# Fitting a Nanobody to Kurthia MutT

The target is the DNA mismatch repair protein MutT from Kurthia, or possibly one domain of it. The site combines a helical face, neighboring strands and several loops, one of them rich in acidic residues. All structures and binding effects here are inferred by computation, not observed.

Target sequence: MHKRSAIILIEQGCVALIKRVKNGRRYYTFPGGKVEEDETVEAAAKREAFEELGLVVAIGNCLITVPYDGTQYYYYATRQSGIFGQGTGEEFVDMRAEDTYEAVWMPLQALRQHDIIPIEVVEKVLEQEGLYET

Starting nanobody: QVQLVESGGGLVQAGGSLRLSCAASGFTFRDVIMAWYRQAPGKEREWVAAIVIRDGTIRYADSVKGRFTISRDNAKNTVYLQMNSLKPEDTAVYYCNVYPLTDISPTGQYWGQGTQVTVSA

Numbering runs sequentially along each chain, without an antibody scheme. Each mutant is built from and compared with the incumbent, the best design so far. Replacements are always in the binder.

## Arg59 to Thr, Tyr99 to Asp, Pro106 to Lys

Problem: What happens when CDR2 and CDR3 change together?

Solution: With Arg59 to Thr, Tyr99 to Asp and Pro106 to Lys, computed binding goes down, and no reliable pose emerges. In the incumbent, Arg59 hydrogen-bonds to the target backbone at Glu51 and Gly87, Tyr99 rests on the target's Lys46 and Val56, and Pro106 is peripheral. Shortening two well-connected side chains may explain the loss.

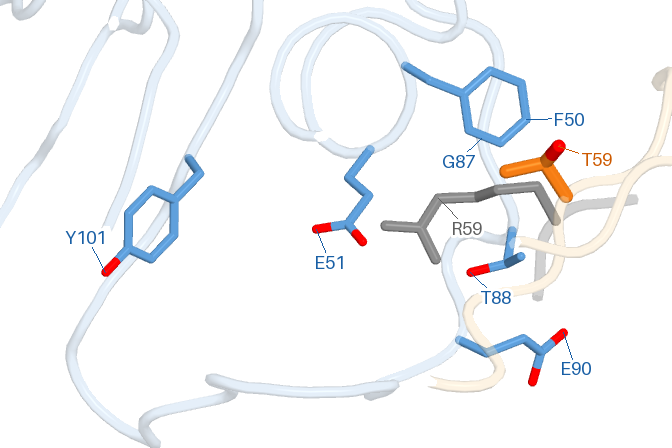
Arg59 to Thr near target Phe50, Glu51 and Gly87, with the old side chain gray, the new one orange and target residues blue. Throughout, dashed lines are the polar contacts of just the one model drawn; the text follows the consensus of the predictions, so the two can differ.

## Arg30 to Glu, Asp103 to Asn

Problem: How do a charge reversal in CDR1 and a neutralization in CDR3 fare?

Solution: Arg30 to Glu with Asp103 to Asn underperforms badly in silico, leaving the pose uncertain. Arg30 normally hydrogen-bonds to the backbone of target Asp38, in an acidic loop that could repel glutamate. Asp103 binds target Lys46 through its own backbone, which asparagine could in principle still do.

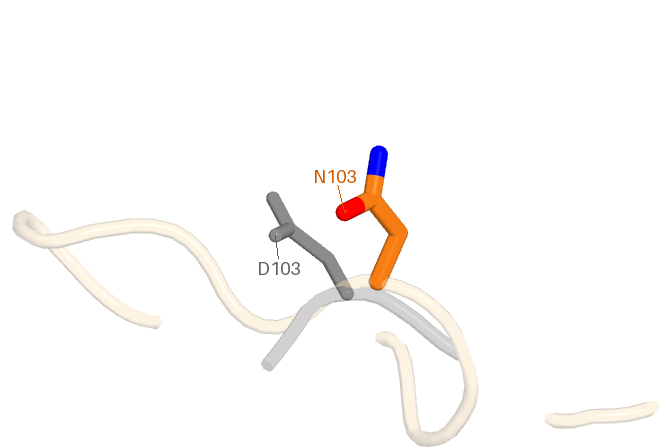
Asp103 to Asn, laid onto the earlier pose, with no target residue close enough to draw.

## Arg59 to Asn

Problem: What does a short amide do at this CDR2 position?

Solution: Arg59 to Asn sends computed binding sharply down, with no dependable pose. Arginine lies along target Phe50 and Glu51 while donating hydrogen bonds to the backbone. Asparagine can donate too, but probably lacks the reach to do both jobs.

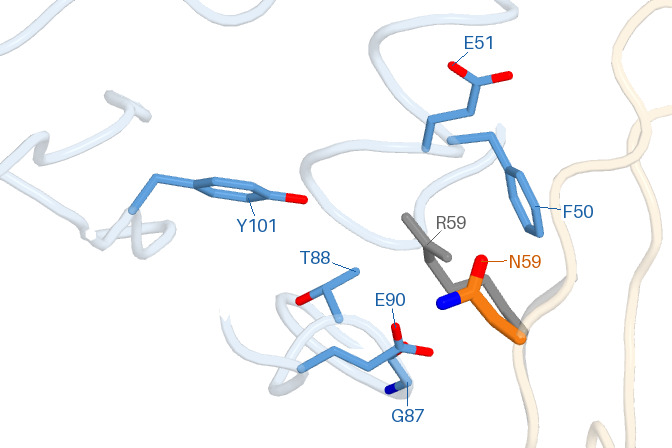
Arg59 to Asn, laid onto the earlier pose, near target Phe50, Glu51 and Gly87.

## Arg54 to Ile, Thr57 to Tyr

Problem: How does CDR2 respond to more hydrophobic side chains?

Solution: Computed binding goes down steeply with Arg54 to Ile and Thr57 to Tyr, and the mutant cannot be placed confidently. Isoleucine cannot reproduce Arg54's salt bridge to target Glu39, while tyrosine adds bulk where Thr57 hydrogen-bonds to target Glu51. Either could be responsible.

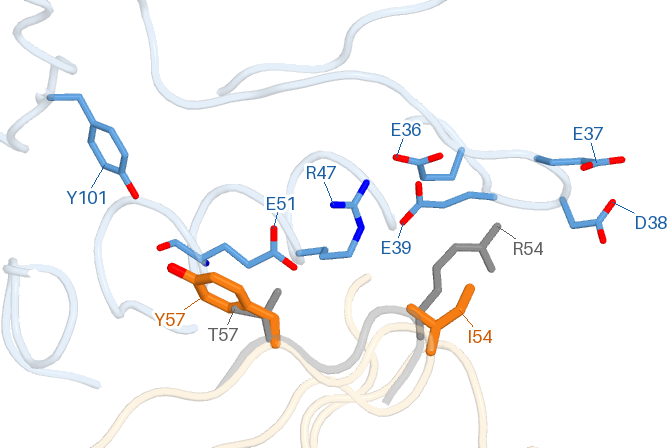
Arg54 to Ile and Thr57 to Tyr, laid onto the earlier pose, near target Glu36 through Glu39, Arg47 and Glu51.

## Val52 to Leu

Problem: What difference does one extra carbon in CDR2 make?

Solution: Val52 to Leu outperforms by a wide margin in silico and becomes the incumbent. Valine touches target Arg47 and Phe50; leucine also reaches Glu51, plausibly covering the helix more fully. The pose shifts as well. Binder Ile33 gains target Val56, framework Trp47 trades target Gln86 for Gly82 and Ile83, and binder Arg54 gives up some acidic-loop contacts.

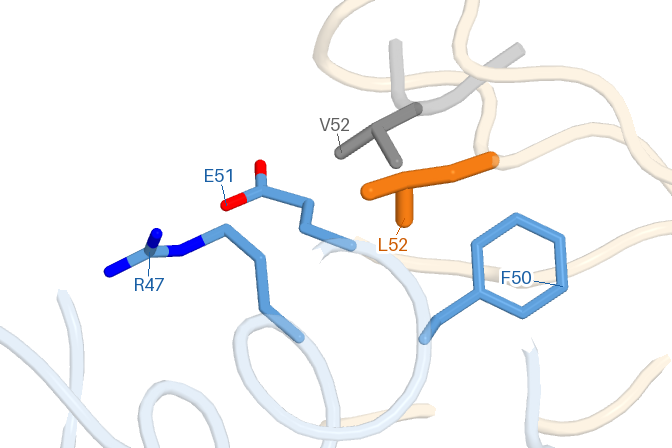
Val52 to Leu beside target Arg47, Phe50 and Glu51.

## Arg30 to Asn, Pro100 to Asp

Problem: What follows from making CDR1 and CDR3 less positive?

Solution: Arg30 to Asn plus Pro100 to Asp drives computed binding far down, and the pose becomes unreliable. The incumbent's Arg30 now forms a salt bridge with target Asp38, which asparagine cannot do. Pro100 only grazes target Lys46, but its ring may help shape CDR3.

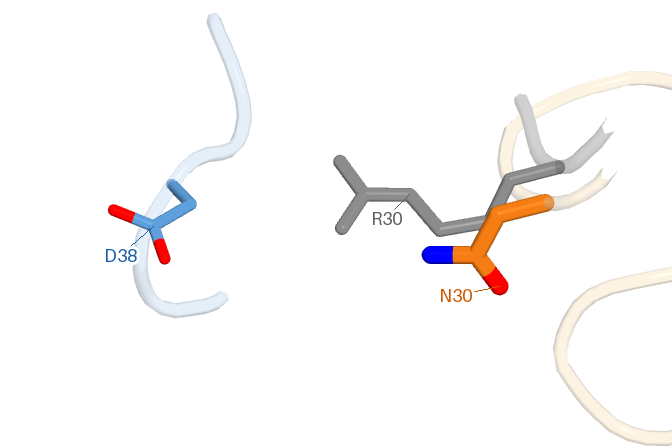
Arg30 to Asn near target Asp38.

## Arg54 to Tyr

Problem: How does an aromatic ring compare with arginine in CDR2?

Solution: Arg54 to Tyr underperforms heavily in silico. Arginine pairs with target Asp38, despite sitting near the like-charged target Arg47, whereas tyrosine finds no stable partner. Binder Arg30 loses its bridge to Asp38 too. Together with the earlier isoleucine mutant, this suggests that the acidic loop favors a positive charge here.

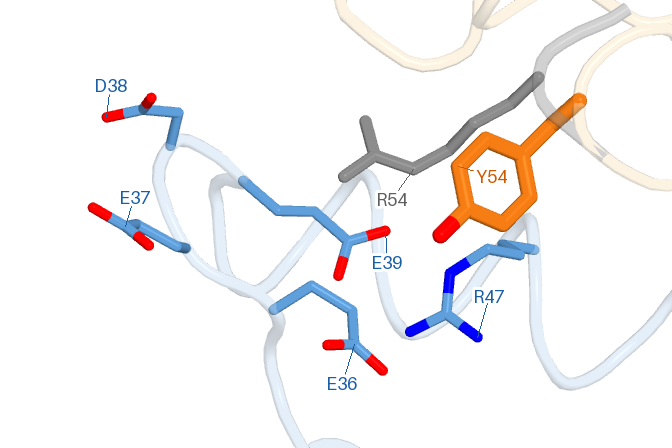
Arg54 to Tyr near target Glu36 through Glu39 and Arg47.

## Gln109 to Glu

Problem: What does a negative charge do late in CDR3?

Solution: Gln109 to Glu leaves computed binding about level, and the incumbent stays. Glutamine merely brushes target Gln80, and glutamate makes no lasting contact, so little seems to be at stake.

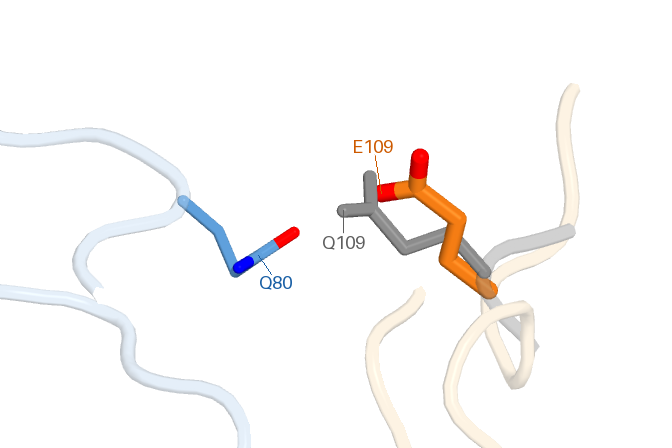
Gln109 to Glu near target Gln80.

## Arg30 to His, Ile33 to Val

Problem: How do shorter side chains fare in CDR1?

Solution: Under Arg30 to His and Ile33 to Val, computed binding goes down sharply, without a trustworthy pose. Mostly neutral histidine is a poor substitute in the salt bridge to target Asp38. Valine also offers less surface where Ile33 meets target Phe50 and Val56, so the cause remains unresolved.

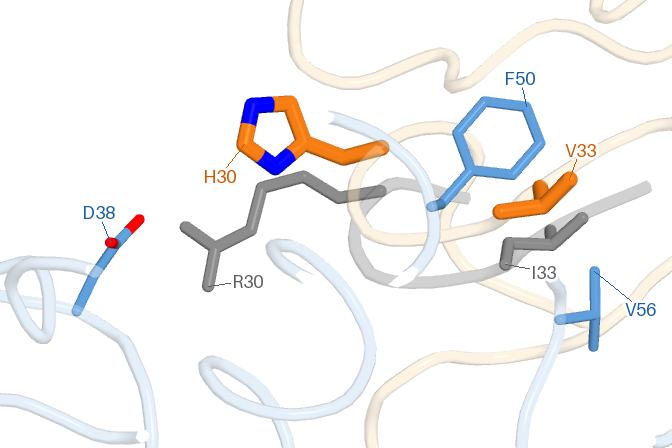
Ile33 to Val and Arg30 to His, with target Asp38, Phe50 and Val56.

## Ala50 to Leu, Pro100 to Phe

Problem: What does added bulk in CDR2 and CDR3 do?

Solution: The mutant with Ala50 to Leu and Pro100 to Phe strongly underperforms in silico. Leucine keeps alanine's contact with target Phe50 and adds Val56, while the new phenylalanine's backbone hydrogen-bonds to target Lys46. These gains do not explain the result; crowding or an altered loop shape might.

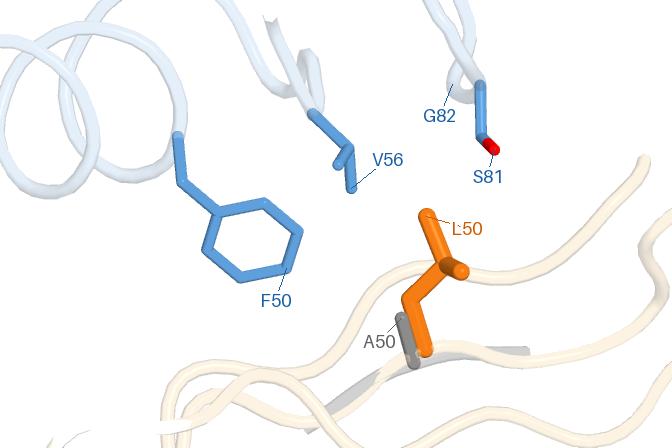
Ala50 to Leu among target Phe50, Val56, Ser81 and Gly82.

## Thr57 to Val, Thr102 to Gln

Problem: What comes of exchanging threonines in CDR2 and CDR3?

Solution: With Thr57 to Val and Thr102 to Gln, computed binding goes up, and both replacements are carried forward. Valine preserves threonine's contact with target Phe50. Thr102 hardly reaches target Ala43, but the longer glutamine rests against it and hydrogen-bonds to target Thr40 and the backbone at Asp38 and Thr40. Framework Asp62 also gains target Ile83. The new bonds are a plausible cause, though neither replacement is tested alone.

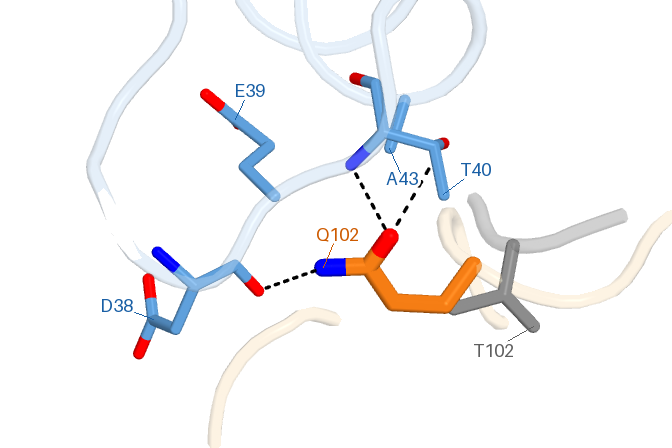
Thr102 to Gln beside target Asp38, Glu39, Thr40 and Ala43.

## Leu101 to Ile

Problem: How does an isomer behave at this CDR3 position?

Solution: Leu101 to Ile takes computed binding a long way down. Leucine spans target Ala43, Lys46 and Arg47; isoleucine loses Ala43 and a backbone hydrogen bond to Lys46. Some CDR2 contacts appear, but framework Trp47, Tyr60 and Asp62 all lose partners. Branching closer to the backbone may change how the nanobody sits.

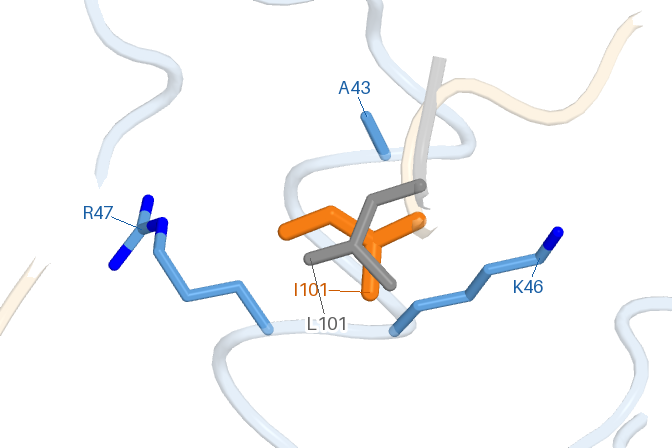
Leu101 to Ile beside target Ala43, Lys46 and Arg47.

## Ile33 to Val, Asp55 to Leu, Asp103 to Ser

Problem: What happens with a replacement in every CDR?

Solution: Ile33 to Val, Asp55 to Leu and Asp103 to Ser together underperform severely in silico. Valine retains target Phe50 and Val56, and leucine turns a like-charge encounter with target Glu51 into packing. Serine, however, lacks Asp103's backbone hydrogen bond to target Lys46, and binder Gln102 loses a bond to target Thr40. A loosened CDR3 is one possible explanation.

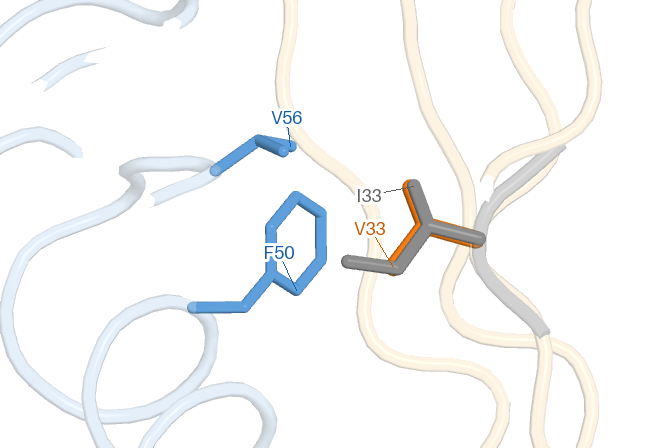
Ile33 to Val beside target Phe50 and Val56.

## Asp55 to Ser, Ile104 to Pro, Thr107 to Asn

Problem: How does a neutral CDR2 residue combine with changes along CDR3?

Solution: Combining Asp55 to Ser, Ile104 to Pro and Thr107 to Asn outperforms in silico, giving a new incumbent. Serine removes the negative charge near target Glu51. Position 104 stays off the target, while Asn107, unlike threonine, meets target Ala58 and hydrogen-bonds to the backbone of target Ile59. Binder Leu101 loses its backbone bond to target Lys46. Reduced repulsion and the new strand contact may both help, but their contributions cannot be separated.

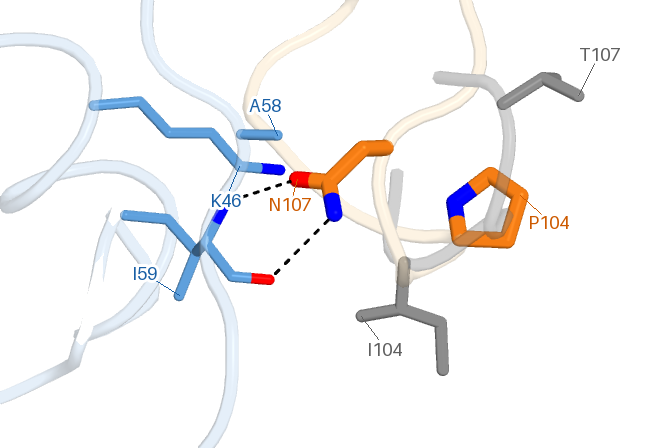
Thr107 to Asn and Ile104 to Pro, with the old binder laid onto the new pose, near target Lys46, Ala58 and Ile59.

## Leu52 to Phe

Problem: What does a ring do at this CDR2 position?

Solution: Computed binding goes down sharply with Leu52 to Phe, and no convincing pose is found. Leucine fits against target Arg47, Phe50 and Glu51, a space that may be too tight for a rigid aromatic ring.

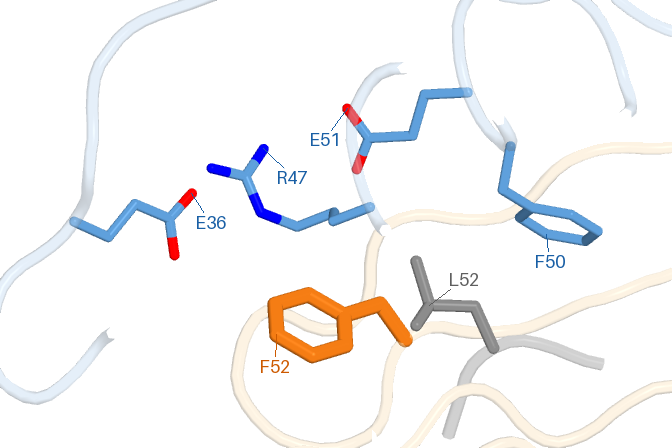
Leu52 to Phe near target Glu36, Arg47, Phe50 and Glu51.

## Arg59 to Asn, Leu101 to Met, Pro106 to Glu

Problem: How does asparagine in CDR2 fare alongside two CDR3 replacements?

Solution: Arg59 to Asn, Leu101 to Met and Pro106 to Glu underperform by a large margin in silico. Asparagine trades arginine's hydrogen bonds to the target backbone at Phe50 and Glu51 for a bond at Gly54. Methionine misses target Arg47, and framework contacts with target Ile83 and Gln86 disappear. Glu106 gains a backbone bond to target Lys46, apparently too little to compensate.

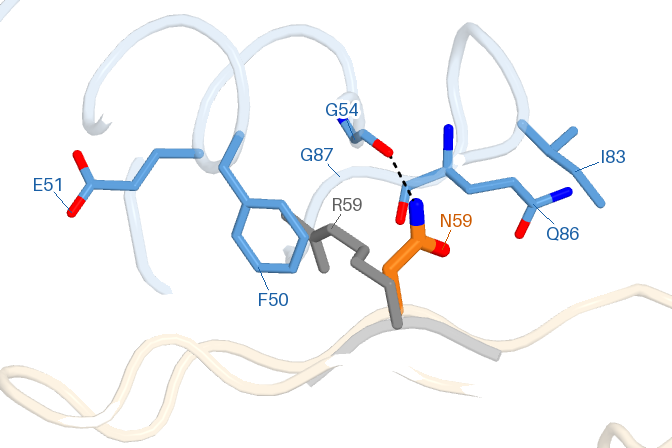
Arg59 to Asn near target Phe50, Glu51, Gly54 and Gln86.

## Tyr99 to Gln

Problem: How does a flexible amide compare with this CDR3 ring?

Solution: Tyr99 to Gln makes computed binding go down. Tyrosine lies against target Lys46, Val56 and Val57 and hydrogen-bonds to that last residue's backbone. Glutamine only skims them, suggesting that both the ring's breadth and its hydrogen bond are useful.

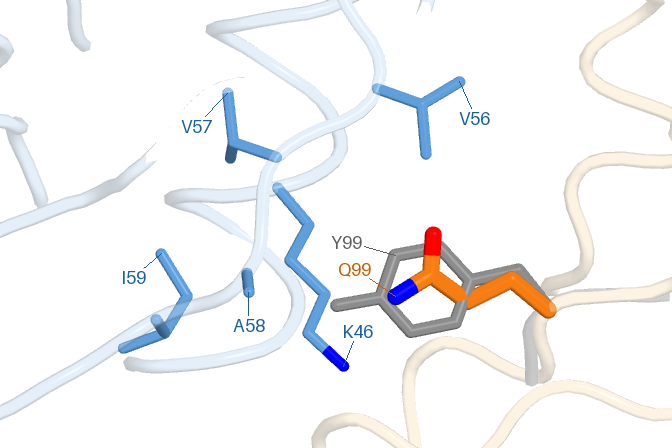
Tyr99 to Gln beside target Lys46, Val56 and Val57.

## Leu52 to Gly, Arg59 to Tyr, Tyr99 to Pro

Problem: What happens when three contacting residues in CDR2 and CDR3 change shape?

Solution: With Leu52 to Gly, Arg59 to Tyr and Tyr99 to Pro, computed binding goes far down and the pose is uncertain. Glycine removes the side chain facing target Phe50, tyrosine is unlikely to reproduce arginine's hydrogen bonds, and proline cannot supply Tyr99's bond to target Val57. All three may contribute.

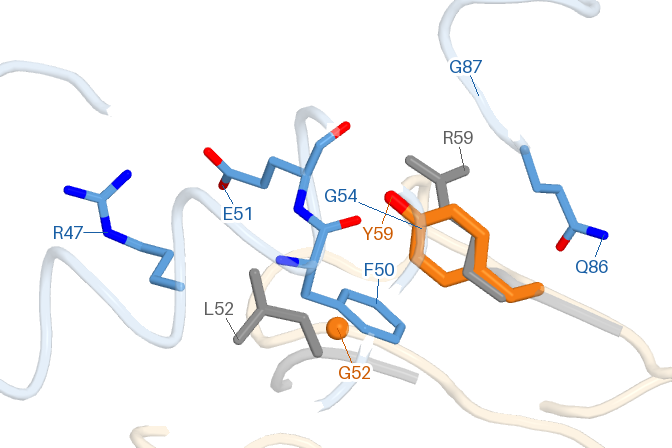
Arg59 to Tyr and Leu52 to Gly, laid onto the earlier pose, near target Arg47, Phe50, Glu51 and Gln86.

## The resulting design

The best design carries Val52 to Leu, Asp55 to Ser, Thr57 to Val, Thr102 to Gln, Ile104 to Pro and Thr107 to Asn. It far outperforms the start in silico, and its interface is predicted with confidence.

Final nanobody: QVQLVESGGGLVQAGGSLRLSCAASGFTFRDVIMAWYRQAPGKEREWVAAILIRSGVIRYADSVKGRFTISRDNAKNTVYLQMNSLKPEDTAVYYCNVYPLQDPSPNGQYWGQGTQVTVSA

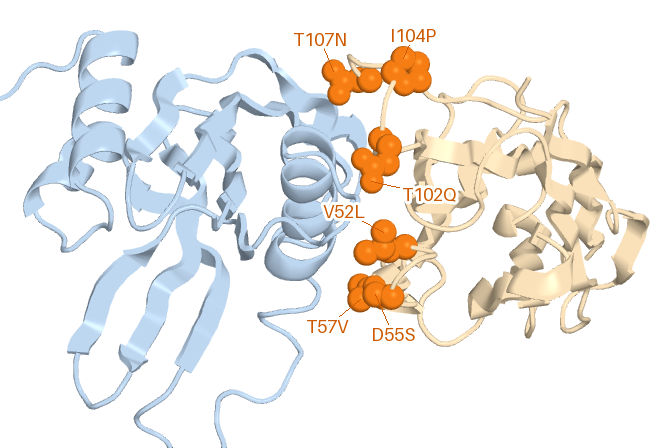
The final complex, with the target pale blue, the binder pale orange and side chains that differ from the start as orange spheres.

## What this target wants

The predictions favor close-fitting aliphatic side chains around target Phe50, supplied by binder Ile33, Ala50, Leu52 and Val57. At position 52, leucine beats both smaller valine and larger phenylalanine. Binder Leu101 covers the same helix, Tyr99 links it to the neighboring strand, and the framework rests against target Ser81 through Ile83 and Gln86.

Around this core, they favor polar side chains that reach the target backbone: Arg59, plus Gln102 and Asn107, although the latter two arrive only alongside other replacements. Arginines at binder positions 30 and 54 appear to suit the acidic loop, even though the final model retains neither salt bridge.

The predictions argue against removing those positive charges, shortening Arg59, dropping the ring of Tyr99 or swapping Leu101 for its isomer. Added bulk at binder positions 50 and 100 also calls for caution, since extra contacts need not raise computed binding.